Student: Which surface of the target does this binder cover?

Tutor: A largely hydrophobic stretch of beta strands, edged by charged and polar residues, on the glycogen accumulation regulator GarA from Planctomycetaceae. The structures and outcomes here are all model predictions, with nothing measured in an assay.

Student: The target sequence is: MKYYLIPQPDGKPIALNKAVILIGRHPDCDITVADSDRVSRRHCCVVQVNEHYMLRDLGSTNGVRVNGDLIDKEAVLAVGDEISVGDQRLIFAGANQSAGRSAKQYTKTVESESISHPAESEEFSGPIEVVDE

The starting binder, a 65-residue minibinder, is: GPYNYTEKEVIEMAKEIKKMPNPDEQEERAKKLMEVVKEMGNEKGLKAVLSILADVLIYRALKNQ

Co-folded model of the target and the binder:
């Protein structure tokens, strides 16, 4: 099975074809997030261990988020997870998926001044399910 | 039996592997432990083993720069 990181909102899928995919501001990274003061030179990486993919924070200044939550050093990725590196969002996808769940429901808890705002983490049990918050 | 390990025991085994000075031996032992934790379905144990293997791969990748 082939896996990708898909830059949001409209980036081209990047194949995860190496054991270690380095992400950061430095041009030597496999994925370069240029022109971002919020991204460290070697910010994080995605590491393939057999069929598993792990995100590892490499001591970044501003941290790394998965589905809006700041990770504690590392996280095992699941298809549909949204990785945030500064302002750059990347969806971890398999061959047959591009987005998975909407990632919007998580980002609000980390943006400081968004507490008590209306848009909550709603459950999306299907494309037509109506009772969202 | 081969699956008598507790979660605590798996974590301690992973810590001992992480202390090894030889990355090739770390990798070999971590792969064996991975097979055990996969059959157990132990989520925290799996993450601990994946962390060791990730350390080895990252070390090698960054050392070749």
């Amino acid at each position: 099975m082939k896996y990708y990181l898909i830059p949001q909102p409209d980036g081209k899928p990047i194949a995860l074809n190496k054991a270690v995919i380095l992400i950061g501001r430095h041009p030597d990274c496999d994925i370069t997030v240029a022109d971002s003061d919020r991204v460290s030179r070697r910010h994080c990486c995605v590491v393939q261990v057999n069929e598993h993919y792990m995100l590892r924070d490499l001591g970044s200044t501003n941290g790394v988020r998965v589905n809006g939550d700041l990770i504690d050093k590392e996280a095992v990725l699941a298809v549909g997870d949204e990785i945030s590196v500064g302002d750059q969002r990347l969806i971890f996808a398999g061959a047959n998926q591009s987005a998975g769940r909407s990632a919007k429901q998580y980002t609000k808890t980390v943006e400081s001044e968004s507490i008590s705002h209306p848009a909550e983490s709603e459950e999306f049990s299907g494309p037509i399910e109506v009772v969202d918050e | 039996g081969p699956y008598n390990y507790t979660e605590k025991e798996v974590i301690e085994m992973a810590k001992e592997i992480k202390k090894m000075p030889n990355p090739d031996e770390q990798e070999e032992r971590a792969k064996k432990l991975m097979e055990v934790v996969k059959e157990m379905g132990n989520e925290k144990g799996l993450k601990a083993v994946l962390s060791i293997l990730a350390d080895v791969l990252i070390y090698r990748a960054l050392k070749n720069q």

How do they meet?

Tutor: The binder's third helix lies across the target's V20, C45, V47, V49, H52 and M54, with polar links to R56 and E74. Each design is compared with the best so far, the incumbent.

Student: The first design makes E39->S and L50->I. Binder E39 has no lasting target contact, while L50 rests on the target's V49, H52 and M54. What happens?

Tutor: The pair is predicted to be harmless, but no better, so the start stays. The pose shifts, yet I50 meets the same residues, suggesting that either side chain fits.

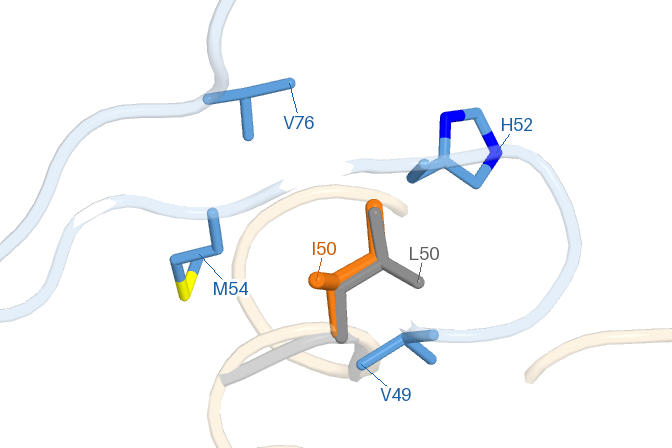
L50->I near target V49, H52, M54 and V76, with the old side chain gray, the new one orange and target residues blue. Dashes in these pictures mark polar contacts in a single prediction; a bond that most other predictions lack is treated as absent in the text.

Student: What about I58->R? The isoleucine lies against the target's C45, V47 and R56.

Tutor: It is a large predicted loss, with no reliable binding arrangement found. Arginine probably brings charge into a greasy spot, next to the target's already positive R56.

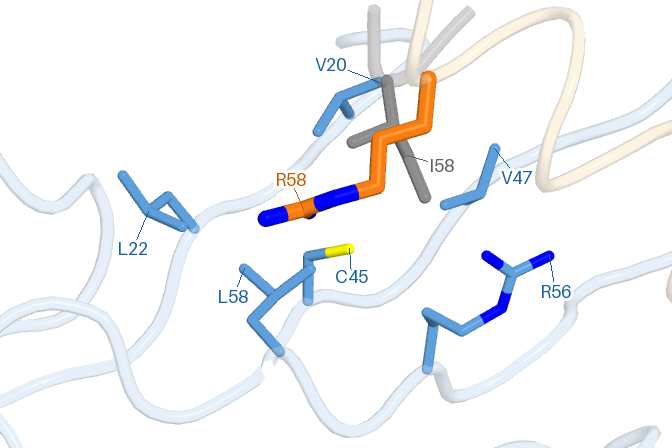
I58->R amid target C45, V47 and R56.

Student: Next come K31->Q, L50->I and L57->Y. K31 holds nothing on the target, L50 has the contacts described, and L57 touches target V47.

Tutor: This design comes out ahead in the prediction and becomes the incumbent. Q31 hydrogen-bonds to target N50, I50 keeps the leucine's partners, and Y57 covers target V49 as well as V47. The added bond and broader ring are both plausible causes, but neither is isolated.

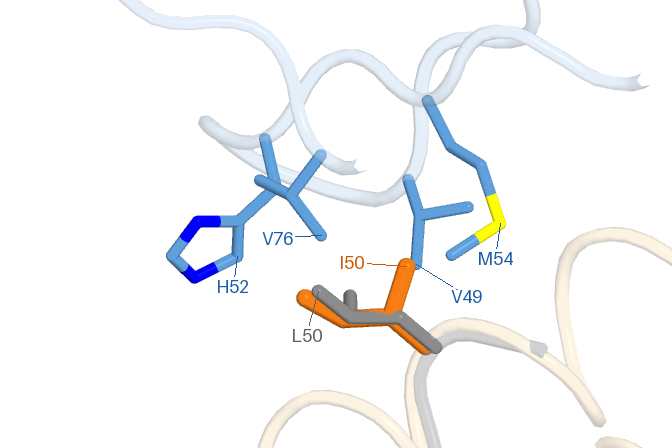
L50->I beside target V49, H52 and M54.

Student: And D55->G with L62->K? D55 forms a salt bridge with target R56, and L62 grazes target L22.

Tutor: The calculation strongly disfavors them and cannot place the binder with confidence. Glycine removes the bridge and may loosen the helix, while lysine puts charge near a leucine. Either could be responsible.

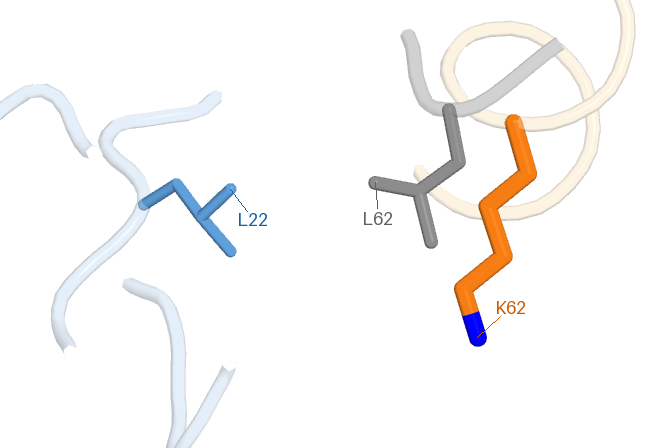
L62->K next to target L22.

Student: Suppose L53->M, at a residue resting on target V49, goes with L62->E, again near target L22.

Tutor: That falls far behind in the prediction, with no trustworthy pose. Both designs that put a charge at binder position 62 fare badly, hinting that it should stay nonpolar, though each carries another change.

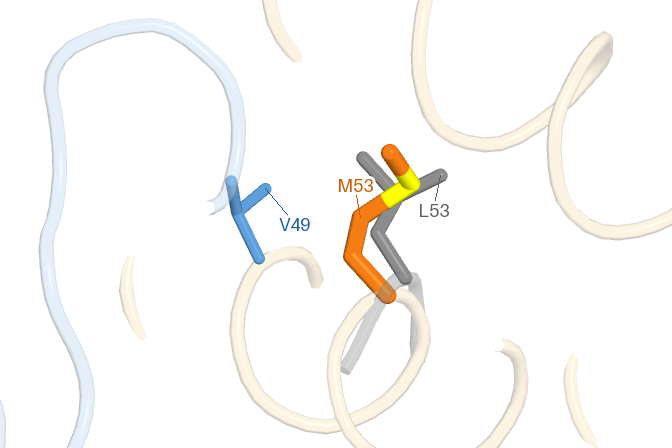
L53->M next to target V49.

Student: How does A54->L do alone? The alanine sits against target V47.

Tutor: It is predicted to be harmful. Leucine reaches the target's V47, M54, R56 and E74, and binder I58 picks up target L58. However, the pose moves and binder S51 loses its hydrogen bonds to target R56 and E74. The extra bulk seems to push the helix out of its seat.

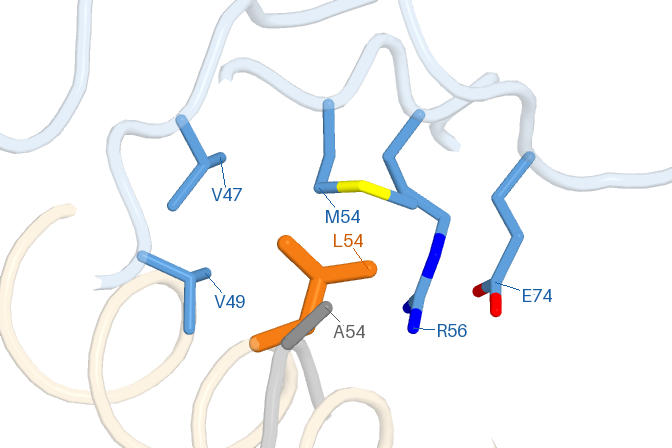
A54->L among target V47, M54, R56 and E74.

Student: Now take I50->L and Y57->I. I50 touches the target's V49, H52 and M54, and Y57 its V47 and V49.

Tutor: The result is a predicted loss. The partners stay the same, although the pose shifts. Since leucine and isoleucine look interchangeable at binder position 50 in the first design, I suspect the missing tyrosine ring.

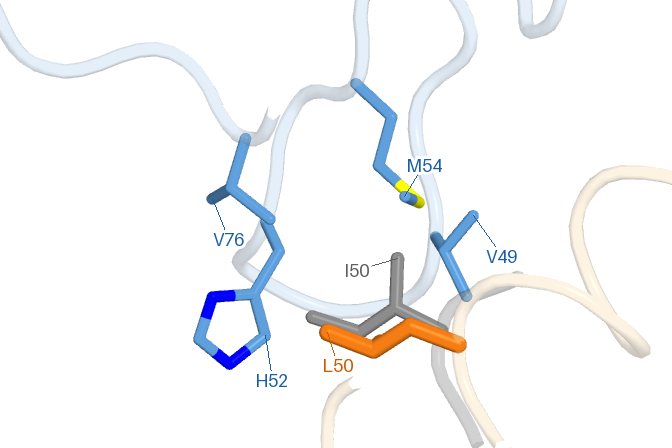
I50->L facing target V49, H52 and M54.

Student: What of E35->K, a charge reversal in the second helix? E35 has no regular partner on the target.

Tutor: The prediction is essentially unchanged, and the incumbent stays. Lysine finds no partner either.

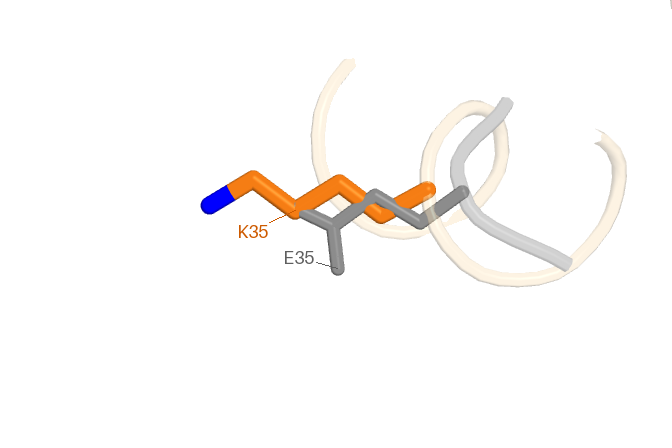
E35->K, with no target residue near enough to draw.

Student: And E35->K together with A30->G? Neither original residue engages the target.

Tutor: That is favored by the calculation, and both changes carry forward. Neither new residue engages the target, so the contacts offer no explanation. As E35->K alone is neutral, the gain seems to need the glycine, by itself or with the lysine.

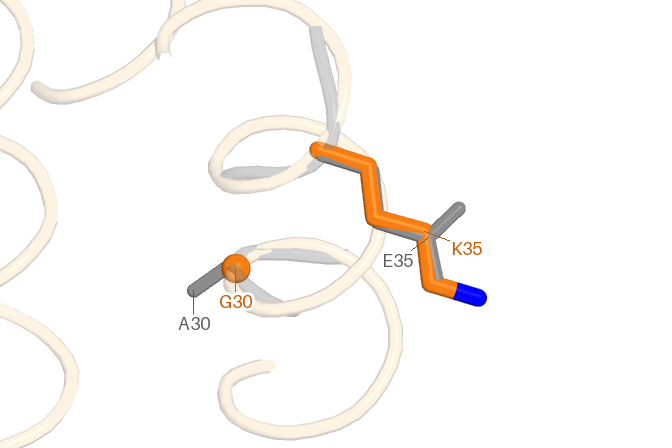
A30->G and E35->K, with no target residue within drawing range.

Student: Then L53->F and I58->A. L53 leans on target V49, and I58 on target C45, V47 and R56.

Tutor: They give a large predicted loss. F53 still meets target V49, but A58 only skims target V20, C45 and R56. Binder L62 gains target L58, while Q31 loses its bond to target N50 and S51 its backbone bond to target R56. Alanine probably leaves a hollow, although the phenylalanine may contribute.

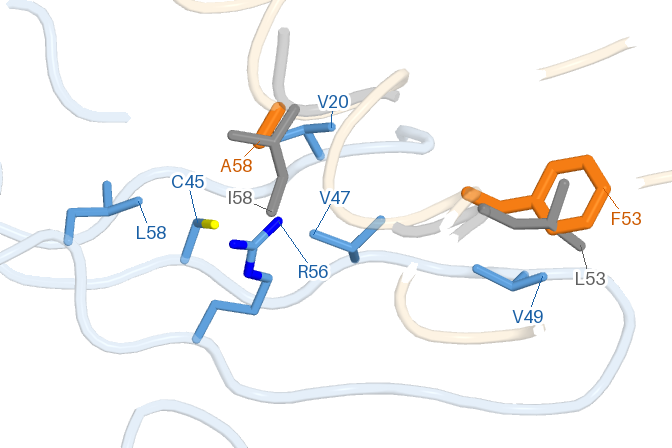
L53->F and I58->A near target V20, C45, V47, V49 and R56.

Student: How about V10->L in the first helix, where the valine makes no sustained contact with the target?

Tutor: It is predicted to be helpful and joins the incumbent. Leucine makes no such contact either. Better packing within the binder is conceivable, but the interface gives no reason.

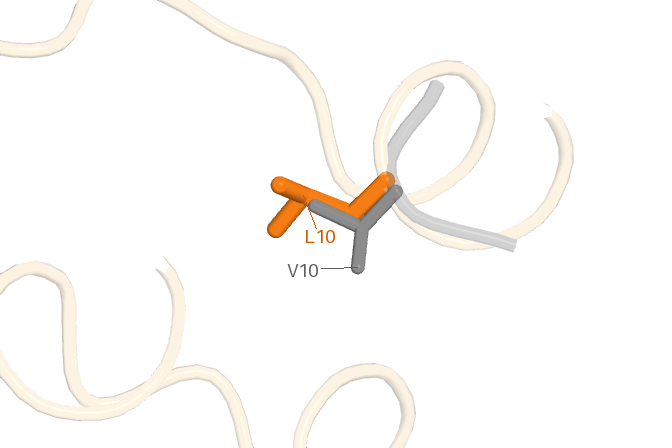
V10->L, with no target residue close enough to show.

Student: What does A54->L do on this incumbent, where the alanine still meets target V47?

Tutor: It comes out far behind in the prediction. Leucine touches the target's V47, V49, M54, R56 and E74, and binder I58 again reaches target L58. But the pose shifts: binder L46 leaves target H52, I50 leaves target V49, and S51 loses its backbone bond to target R56. Again, space appears too tight for leucine.

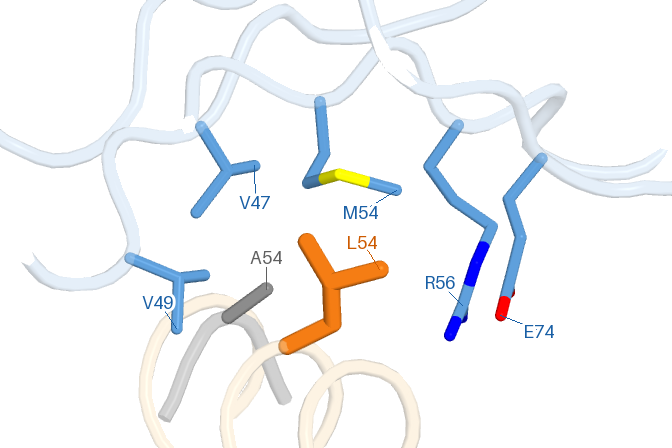
A54->L surrounded by target V47, V49, M54, R56 and E74.

Student: Consider E27->N, D55->N and A61->V. E27 has no settled contact, D55 pairs with target R56, and A61 touches target V20.

Tutor: The calculation disfavors the set. N27 brushes target P127, V61 stays on target V20, and N55 offers target R56 a hydrogen bond in place of the salt bridge. Losing the charge pairing is a likely cost, though not separated from the other changes.

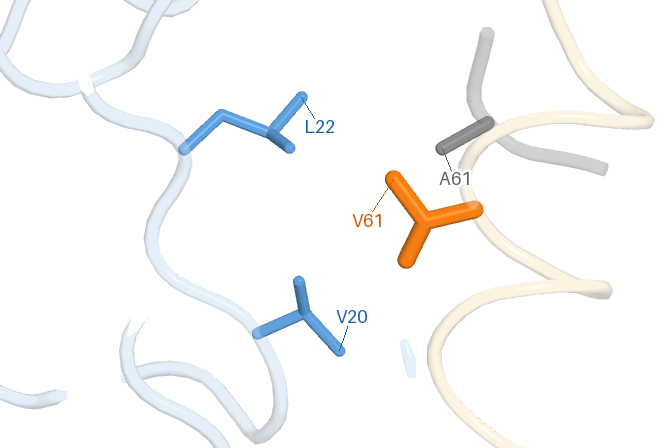
A61->V near target V20 and L22.

Student: And I50->Y, replacing the isoleucine that lies on target V49, H52 and M54?

Tutor: It is predicted to be harmful. Tyrosine keeps those partners and adds a hydrogen bond to target H52, but binder L46 loses its contact with that histidine. The ring may crowd a site better suited to leucine or isoleucine.

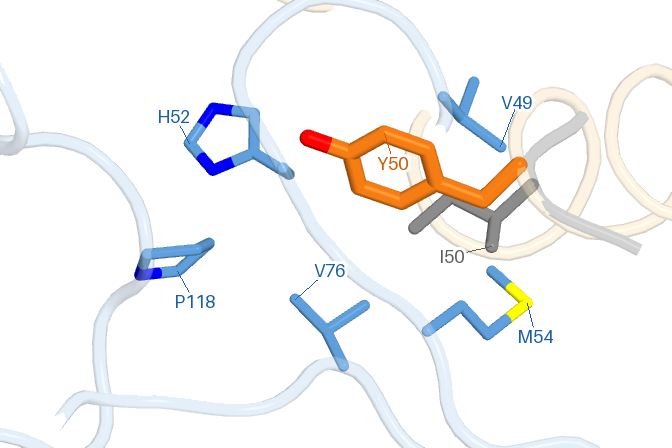
I50->Y beside target V49, H52 and M54.

Student: What about P2->K, K15->R and the binder's own V49->A? None of these residues keeps hold of the target.

Tutor: They come out level in the prediction and are not kept. The replacements stay unengaged too. The pose shifts, binder K18 approaches the like-charged target R56, and binder Q31 and L46 lose target N50 and H52 respectively. Those contacts may be dispensable.

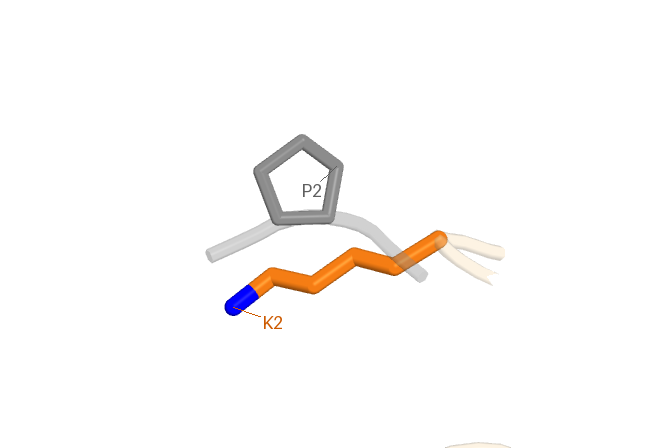
P2->K, with no target residue near enough to appear.

Student: And P2->K with E25->V and E28->R, also at positions without stable target contacts?

Tutor: There is neither a predicted gain nor a loss, so the incumbent stands. The pose moves, but the new side chains find no lasting partners, which may be why they matter little.

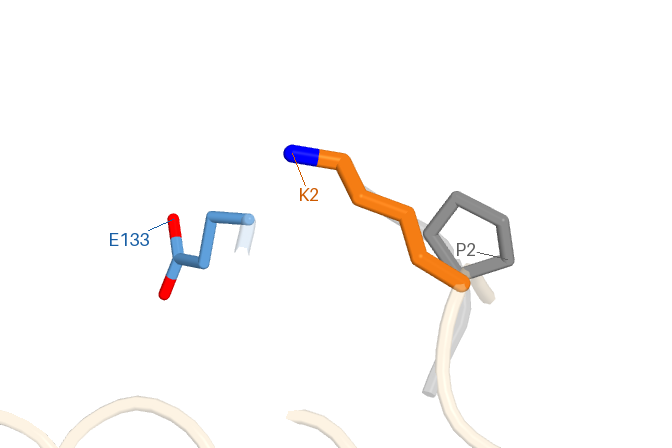
P2->K with target E133.

Student: Take E27->K and D55->S. E27 is unpartnered, and D55 has its salt bridge to target R56.

Tutor: This comes out behind in the prediction. K27 stays unpartnered, and S55 hydrogen-bonds to target R56. Binder M34 settles on target V49, and Q31 trades its earlier bond with target N50 for a backbone bond and packing. As with asparagine, a neutral hydrogen bond seems a poor substitute for the charge pair.

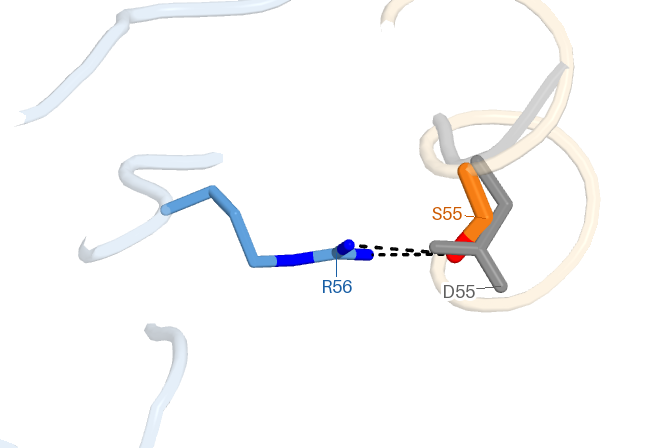
D55->S opposite target R56.

Student: How do M34->H, K38->R and Q65->I fare? M34 brushes target V49 and N50, K38 forms a salt bridge with target E51, and Q65 hydrogen-bonds to target R42.

Tutor: The calculation finds them about neutral, and they are left out. H34 nestles against target N50 and H52, hydrogen-bonding to both, and R38 keeps the bridge. I65 gives up the bond and only grazes target L22, D28 and R42. Gains and losses may cancel, or these edge positions may count for little.

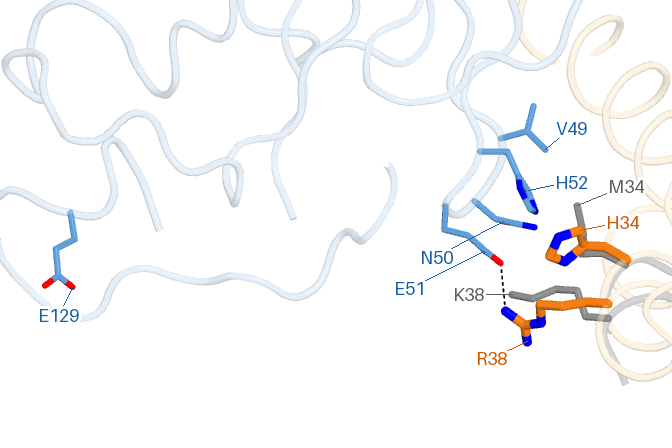
M34->H and K38->R near target V49, N50, E51 and H52.

Student: What about E27->D, K38->R and D55->M? E27 has no fixed partner, while K38 and D55 bridge to target E51 and R56 respectively.

Tutor: They are strongly disfavored by the calculation. The pose shifts, D27 and R38 hold nothing, and M55 scarcely reaches target R56. Binder M34 gains target V49 and N50, but Q31's bond to target N50 and S51's backbone bond to target R56 disappear. Since R38 is tolerated in the previous design, the lost aspartate is the likeliest cause.

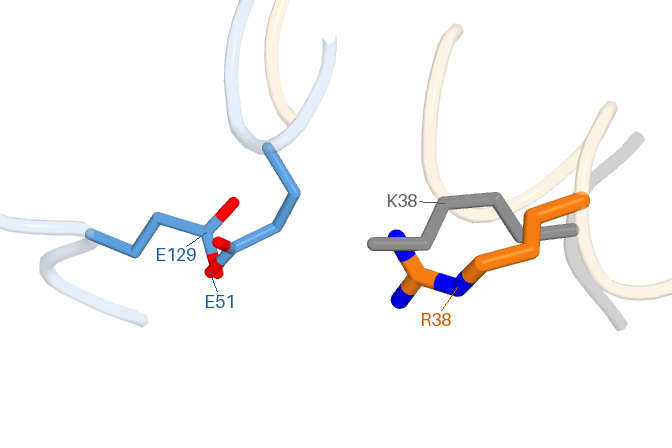
K38->R near target E51 and E129.

Student: Which design is best overall?

Tutor: The one carrying V10->L, A30->G, K31->Q, E35->K, L50->I and L57->Y. It comes out far ahead of the start in the prediction, with a confidently modelled interface.

Its sequence is: GPYNYTEKELIEMAKEIKKMPNPDEQEERGQKLMKVVKEMGNEKGLKAVISILADVYIYRALKNQ

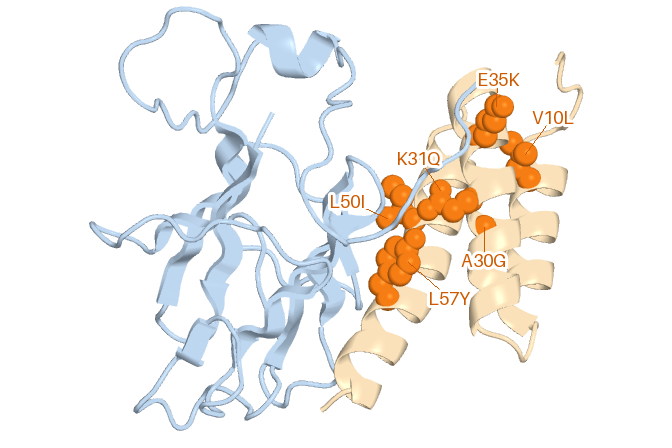
The final complex, with the target pale blue, the binder pale orange and side chains that differ from the start as orange spheres.

Student: So what does this target want from a binder?

Tutor: The predictions favor a helix that fits its hydrophobic strands closely. That means leucine or isoleucine at binder position 50, against target V49, H52 and M54, a small alanine at 54 against target V47, and isoleucine at 58 against target C45, V47 and R56. Tyrosine at binder 57, spanning target V47 and V49, also appears useful. Binder L53, A61 and L62 complete the nonpolar face, though none is varied alone.

On the polar side, they favor binder D55 paired with target R56, and S51 bonded to target R56 and E74. Every design replacing D55 falls behind, although always with other changes present. The links from binder Q31, K38 and Q65 to target N50, E51 and R42, respectively, look more flexible, and positions away from the interface can matter for reasons the contacts don't reveal.

The calculation argues against bulk at binder 54, tyrosine at 50 and arginine at 58, and less certainly against shrinking 58 or charging 62. Extra contacts bring no predicted gain here when they come at the cost of that close fit.